# Editing a nanobody against an OmpA-like domain

The starting design is a 116-residue nanobody that sits along a helix and neighbouring strands of its target, an OmpA-like domain-containing protein from Alphaproteobacteria. All structures and binding effects described here are computed, not measured.

Target sequence: MAEASDGDDSTVKVSGHTDNVPIGFGALYRDNWDLASARASSVVQAVEQSGSLPSERLQAISYGETRPVDDNNTAAGREKNRRIEIEIEF

Starting nanobody: QVQLQESGGGLVQAGGSLRLSCVASGRGADNPLVVWFRQAPGKERKFVAAILVDLPMYAESVKGRFTISRDNAKNTVHLQMNSLKPEDTAVYYCHSFSLYDFGQYWGKGTQVTVSS

Modelled complex:
Amino acid sequence: MAEASDGDDSTVKVSGHTDNVPIGFGALYRDNWDLASARASSVVQAVEQSGSLPSERLQAISYGETRPVDDNNTAAGREKNRRIEIEIEF
Amino acid sequence: QVQLQESGGGLVQAGGSLRLSCVASGRGADNPLVVWFRQAPGKERKFVAAILVDLPMYAESVKGRFTISRDNAKNTVHLQMNSLKPEDTAVYYCHSFSLYDFGQYWGKGTQVTVSS
Repeated sequence: MAEASDGDDSTVKVSGHTDNVPIGFGALYRDNWDLASARASSVVQAVEQSGSLPSERLQAISYGETRPVDDNNTAAGREKNRRIEIEIEF
Repeated sequence: QVQLQESGGGLVQAGGSLRLSCVASGRGADNPLVVWFRQAPGKERKFVAAILVDLPMYAESVKGRFTISRDNAKNTVHLQMNSLKPEDTAVYYCHSFSLYDFGQYWGKGTQVTVSS
């Protein structure tokens, strides 16, 4: 029954992004690729743990710092660049 | 640190309605994923509804009866529960994931009891 609903065909793509500030010396993550990956993975894991979608419908993607949406030279712009983008495909 | 506070639980007769609220405060309280779980006595905690950014998702057992919504101005997520049934009786927990510190946060829960 539930396996045939329209929601069962959806795919969730979680894309992680950072600003261009280098990862600090001694941090858990080596660079912004790793940080964006961890952010995307954490959201995927939260969705998976919720039971809302099957694991096979989830994707975690890292863009590191390469896809800014605002000016990395301002604090406000960097805040906008530190983000998760979520796409739902049916 | 994020603090989550649920409210709106109580005792209601079958067919009735309740509206739960989850208010987030503290550093990193503006999170994209907020989830409602419930736990009946002696049972595992189960997914009820989630809102991911502005996309609502529901467990099949509550579709059409429950509506999740977000008020970004107040960092509040609501769960409107209509046409309540005795099997909806549980402690309802709000869960949030913070992208600020990668922390997972839980409220203390609010009891919902639906009598026949």

Numbering runs sequentially along each chain, without an antibody scheme. The nanobody's L33 in CDR1, with F97 and F102 in CDR3, lies on the target helix between R39 and V47. Its framework residues V35, F37 and F47 meet the end of that helix, at target S50 and S52. In CDR2, L52, V53 and L55 cover the target's strand residues I86 and I88, while M57 rests on target S52.

## 1. What does tyrosine do at position 52?

L52→Y replaces a nanobody leucine that rests on target V47 and I86. The edit is predicted to be damaging, so the starting design remains the baseline, the best design so far.

The variant has no reliable pose. A rigid ring with a hydroxyl may fit poorly between these aliphatic side chains.

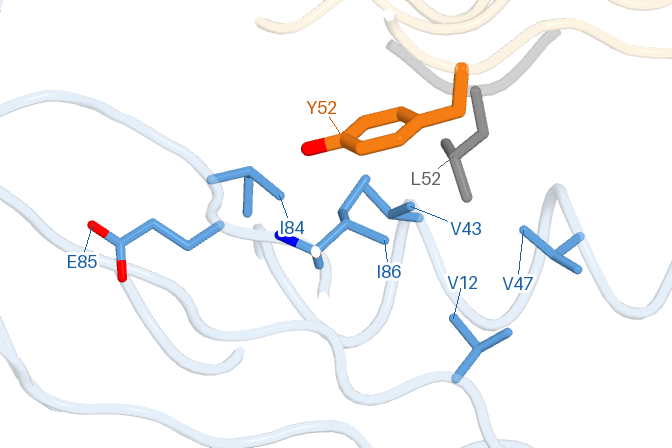
L52→Y is laid onto the earlier pose near target V47 and I86, with the old side chain gray, the new one orange and the target blue. In every panel, a dashed line is a polar contact in that particular model; a bond that most other predictions lack is treated as absent in the text.

## 2. How does phenylalanine fare at position 99?

L99→F enlarges a CDR3 leucine that only grazes target R39, V43 and I84. Predicted binding is about the same, and the baseline keeps leucine.

The ring settles against target V43, I84 and I86, but this extra hydrophobic contact brings no evident benefit.

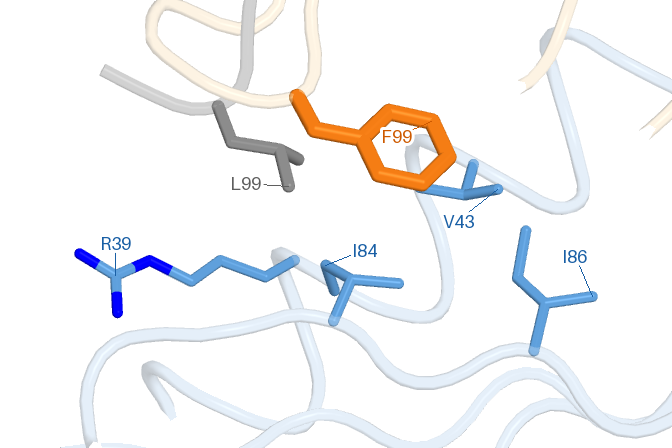
L99→F is shown with target R39, V43, I84 and I86.

## 3. What happens with arginine at position 104?

Q104→R changes a CDR3 glutamine that just brushes target Q49. This design is expected to be a much stronger binder and becomes the baseline.

Arginine lies against target A46 and hydrogen bonds to Q49. The pose also shifts, bringing nanobody L55 onto target V12 and nanobody L99 onto target R39. A long stem with a polar tip plausibly suits this patch, though the shift may contribute too.

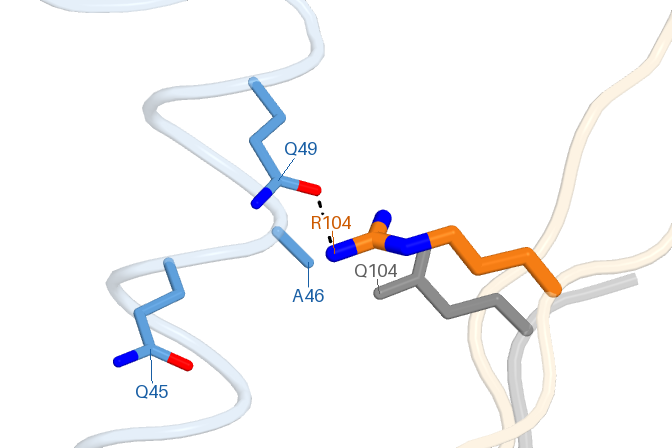
Q104→R is shown with target Q45, A46 and Q49.

## 4. What does lysine do at position 33?

L33→K puts a charge where the nanobody's leucine covers target A46 and V47. The prediction is a much weaker binder, and the edit is dropped.

No dependable pose emerges. Burying a charged amine against two nonpolar side chains would probably cost it its water without supplying a partner.

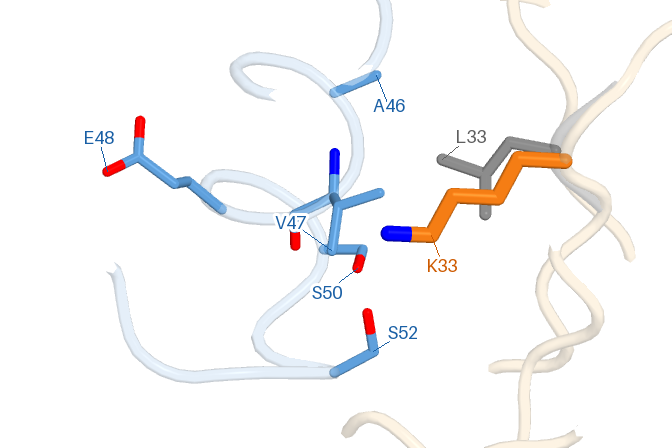
L33→K is laid onto the earlier pose near target A46, V47 and S50.

## 5. How does serine compare with tyrosine at position 58?

Y58→S removes a CDR2 ring that leans on target E3 in the baseline. It is predicted to be severely damaging, so tyrosine stays.

The serine makes a backbone-to-backbone hydrogen bond with target S5 and also hydrogen bonds to D6. However, the pose moves, and nanobody F47, L52 and L55 lose contact with target G51, V43 and V12, respectively. The new bonds apparently cannot repay the lost packing.

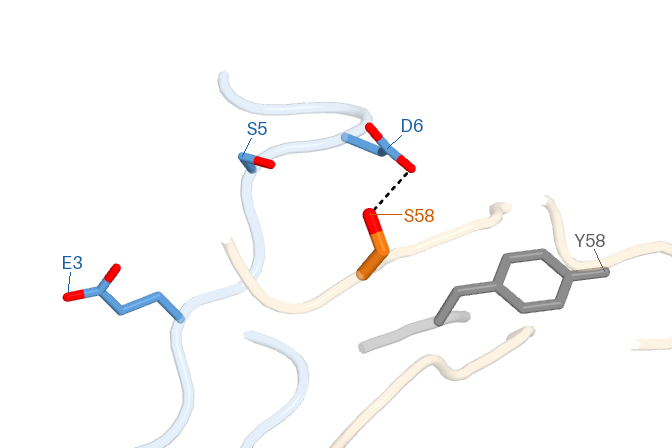
Y58→S is shown with target E3, S5 and D6.

## 6. What about tryptophan at position 33?

L33→W swaps the nanobody leucine on target A46 and V47 for a large aromatic group. The design is expected to be a far weaker binder and is set aside.

Its placement is uncertain. Taken with lysine, the result suggests that this site needs both nonpolar character and modest size.

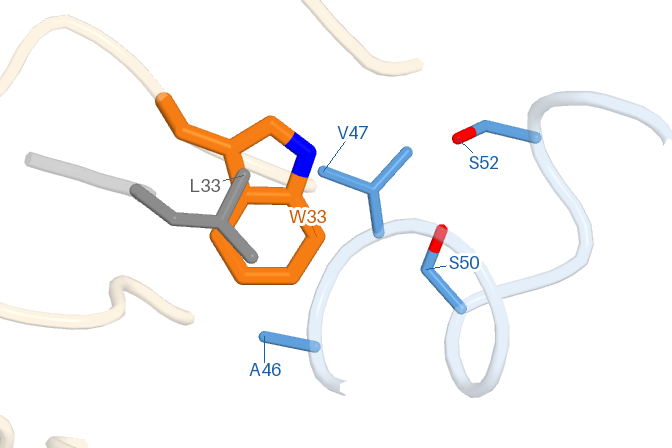
L33→W is shown with target A46, V47, S50 and S52.

## 7. What does glutamate do at position 57?

M57→E replaces a CDR2 methionine nestled against target S52 and L53. Heavy damage to binding is predicted, and the baseline is unchanged.

There is no trustworthy pose to inspect. Methionine can mould itself against a leucine, whereas a carboxylate probably prefers to stay in water.

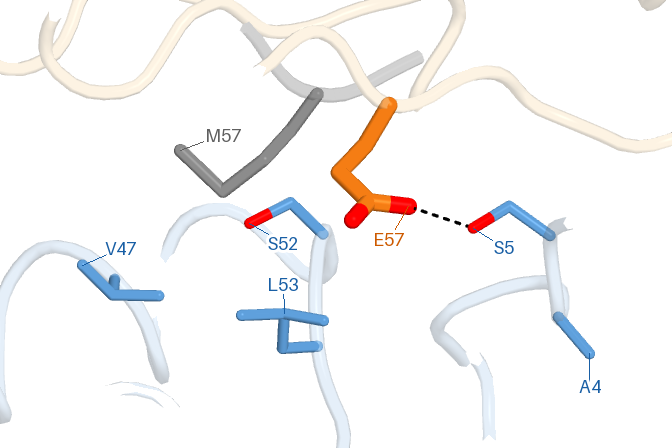
M57→E is shown near target V47, S52 and L53.

## 8. How does tryptophan fare at position 55?

L55→W alters a CDR2 leucine that touches target E3, V12, I86 and I88. The expected result is a weaker binder, so leucine is retained.

Tryptophan keeps target V12 and I88 and reaches L53, but gives up E3 and I86. The flat ring may match this surface less well than a branched chain.

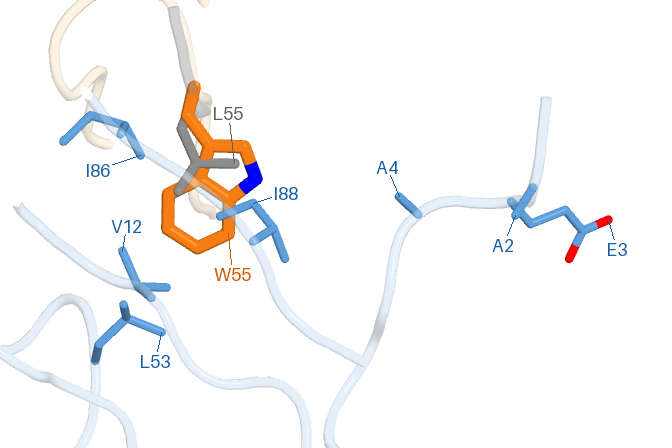
L55→W is shown near target E3, V12, L53, I86 and I88.

## 9. What happens with lysine at position 97?

F97→K replaces a CDR3 ring lying across target S42, V43 and A46. The edit is predicted to be damaging and is not kept.

Lysine only skims target S42 and Q45. Nanobody P32 and F47 gain contact with target I84 and S50, respectively, while nanobody R104 leaves target A46. A charged side chain is probably a poor cover for the nonpolar patch around target V43.

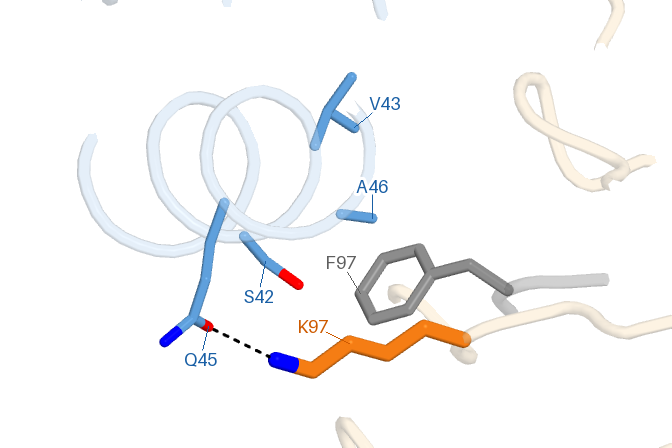
F97→K is shown with target S42, V43, Q45 and A46.

## 10. And with valine at position 97?

F97→V exchanges the same ring on target S42, V43 and A46 for a small branched group. This is predicted to be advantageous, and V97 joins R104 in the baseline.

Valine makes only light contact with target S42 and A46. Elsewhere, nanobody P32 meets target I84, and nanobody L99 gains contact with target R83 and a backbone hydrogen bond to R39. Nanobody F47 and L52 lose target G51 and V43, respectively. A smaller residue may let the loops settle without the penalty of lysine's charge.

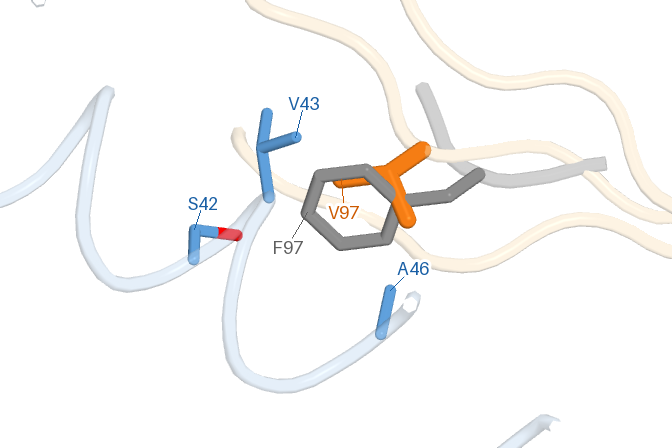
F97→V is shown with target S42, V43 and A46.

## 11. What does valine do at position 31?

N31→V changes a CDR1 asparagine with no consistent target contact. The design is expected to be a stronger binder, so the baseline takes this edit too.

Valine has no consistent contact either, although nanobody F102 now rests on target S42. An effect on loop shape is possible, but the contacts do not explain the result.

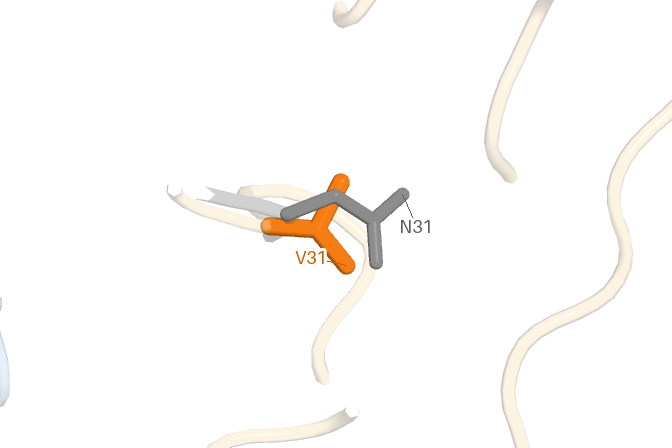
N31→V is shown with no target residue close enough to draw.

## 12. How does isoleucine compare at position 102?

F102→I replaces a CDR3 ring touching target Y29, L35, A38, R39 and S42. It is predicted to be tolerated, with no clear gain, and phenylalanine stays.

Isoleucine holds on to target Y29, A38 and R39, while nanobody V35 loses target S50. This site appears to accept a smaller hydrophobic group without needing a ring.

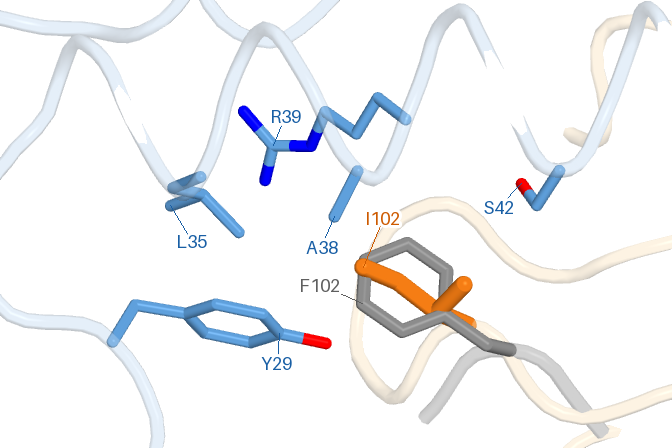
F102→I is shown with target Y29, L35, A38, R39 and S42.

## 13. What does arginine do at position 99?

L99→R changes a nanobody leucine that now lies against target R39, R83 and I84, with a backbone hydrogen bond to R39. A much weaker binder is expected, and the edit is discarded.

Arginine keeps both interactions with target R39, forms a salt bridge with E79 and hydrogen bonds to the backbone of R82. Nanobody Y100 also bonds to target E79. Yet position 99 no longer covers target R83 or I84, and nanobody V53 loses I84 too. Since phenylalanine reaches I84 and is tolerated in the starting design, hydrophobic cover here probably matters more than added polar bonds.

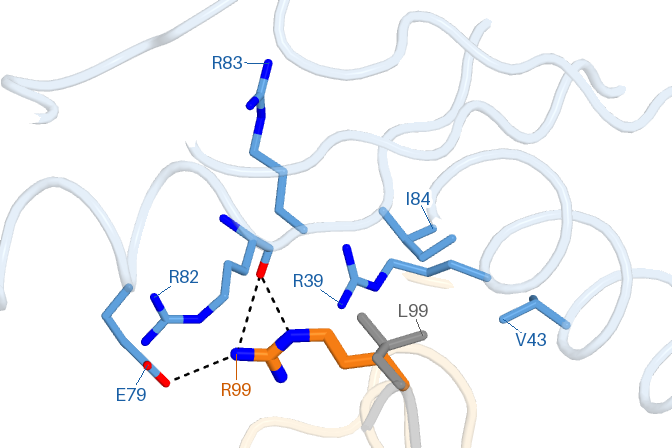
L99→R is shown near target R39, E79, R82, R83 and I84.

## 14. How does tryptophan fare at position 104?

R104→W removes the nanobody arginine that rests on target A46 and hydrogen bonds to Q49. The edit is predicted to be highly damaging, so arginine remains.

Tryptophan lies against target Q45 and Q49, without the hydrogen bond or the A46 contact. Nanobody V53 also loses target I84. The bulky ring seems unable to fill either of arginine's roles.

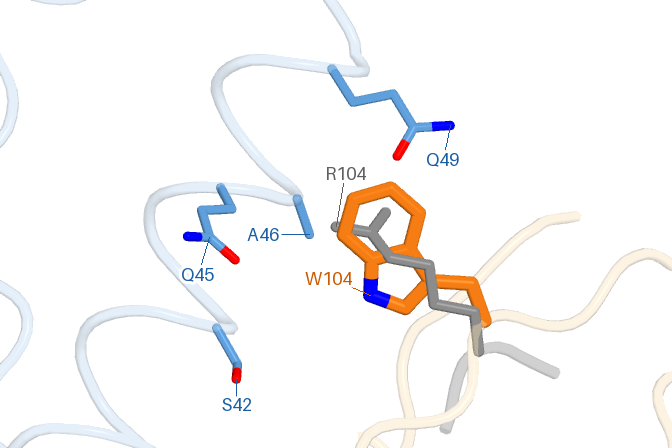
R104→W is shown with target S42, Q45, A46 and Q49.

## 15. What about phenylalanine at position 104?

R104→F puts a smaller ring in place of that arginine on target A46 and Q49. This design is expected to be a weaker binder than the baseline and is not adopted.

Phenylalanine retains target A46, and nanobody V97 gains contact with target S42, but the Q49 bond is gone. Of the four residues seen here, only arginine combines A46 packing with that bond, which may explain its advantage.

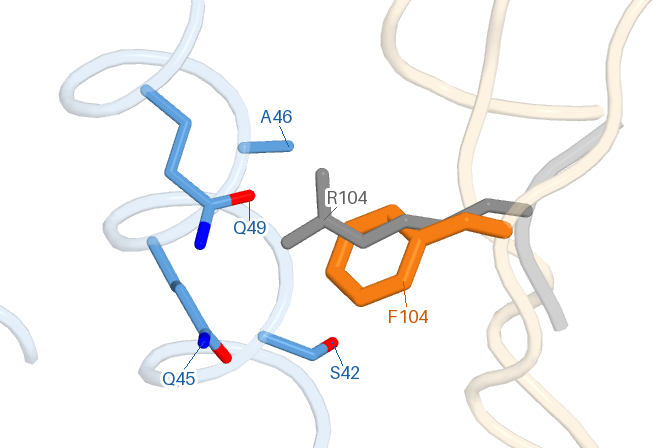
R104→F is shown with target S42, Q45, A46 and Q49.

## 16. What happens with asparagine at position 30?

D30→N neutralises a CDR1 aspartate close to the similarly charged target E79. Predicted binding is essentially unchanged, and the baseline keeps aspartate.

Asparagine makes glancing contact with target E79, and nanobody F102 loses target S42. Any repulsion may be too mild for its removal to matter.

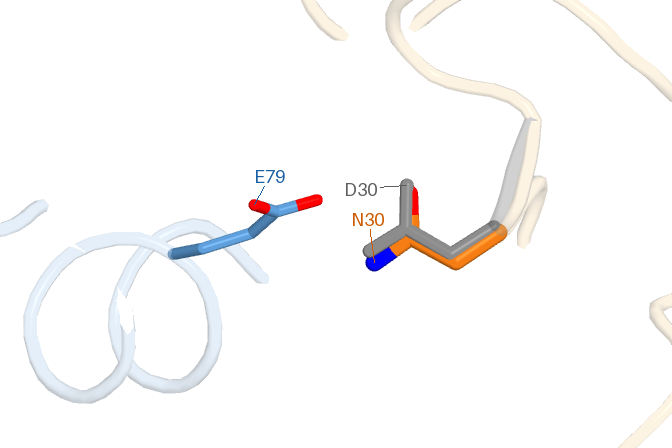
D30→N is shown with target E79.

## The final design and what the target wants

The best design is N31→V + F97→V + Q104→R. It is expected to be a much stronger binder than the start, and its interface is modelled with confidence.

Final nanobody: QVQLQESGGGLVQAGGSLRLSCVASGRGADVPLVVWFRQAPGKERKFVAAILVDLPMYAESVKGRFTISRDNAKNTVHLQMNSLKPEDTAVYYCHSVSLYDFGRYWGKGTQVTVSS

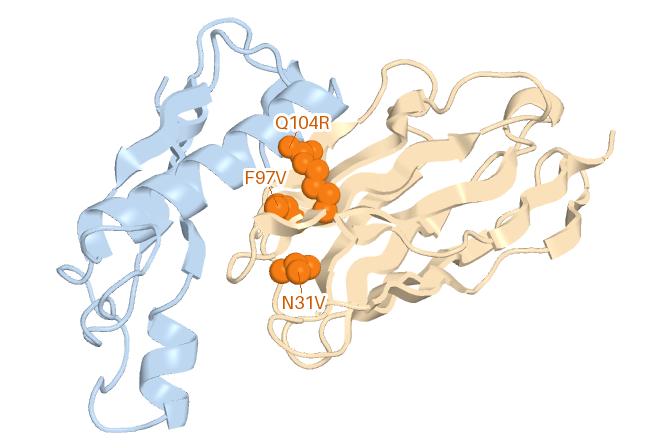
The final complex shows the target in pale blue and the nanobody in pale orange, with N31→V + F97→V + Q104→R as orange spheres.

The predictions favor a nonpolar core of moderately sized side chains. On the nanobody, that means L33 on target A46 and V47, L52 and L55 around target I86, and M57 against target S52 and L53. Position 99 does best staying hydrophobic over target I84, position 97 prefers a small valine by target V43, and position 102 accepts phenylalanine or isoleucine.

Around this core, they favor arginine at 104 to span target A46 and Q49, tyrosine over serine at 58, and valine at 31 despite its lack of steady contact. They argue against the charges tried at 33, 57, 97 and 99, against aromatic rings at 33, 52, 55 and 104, and against new polar bonds that come at the expense of hydrophobic packing.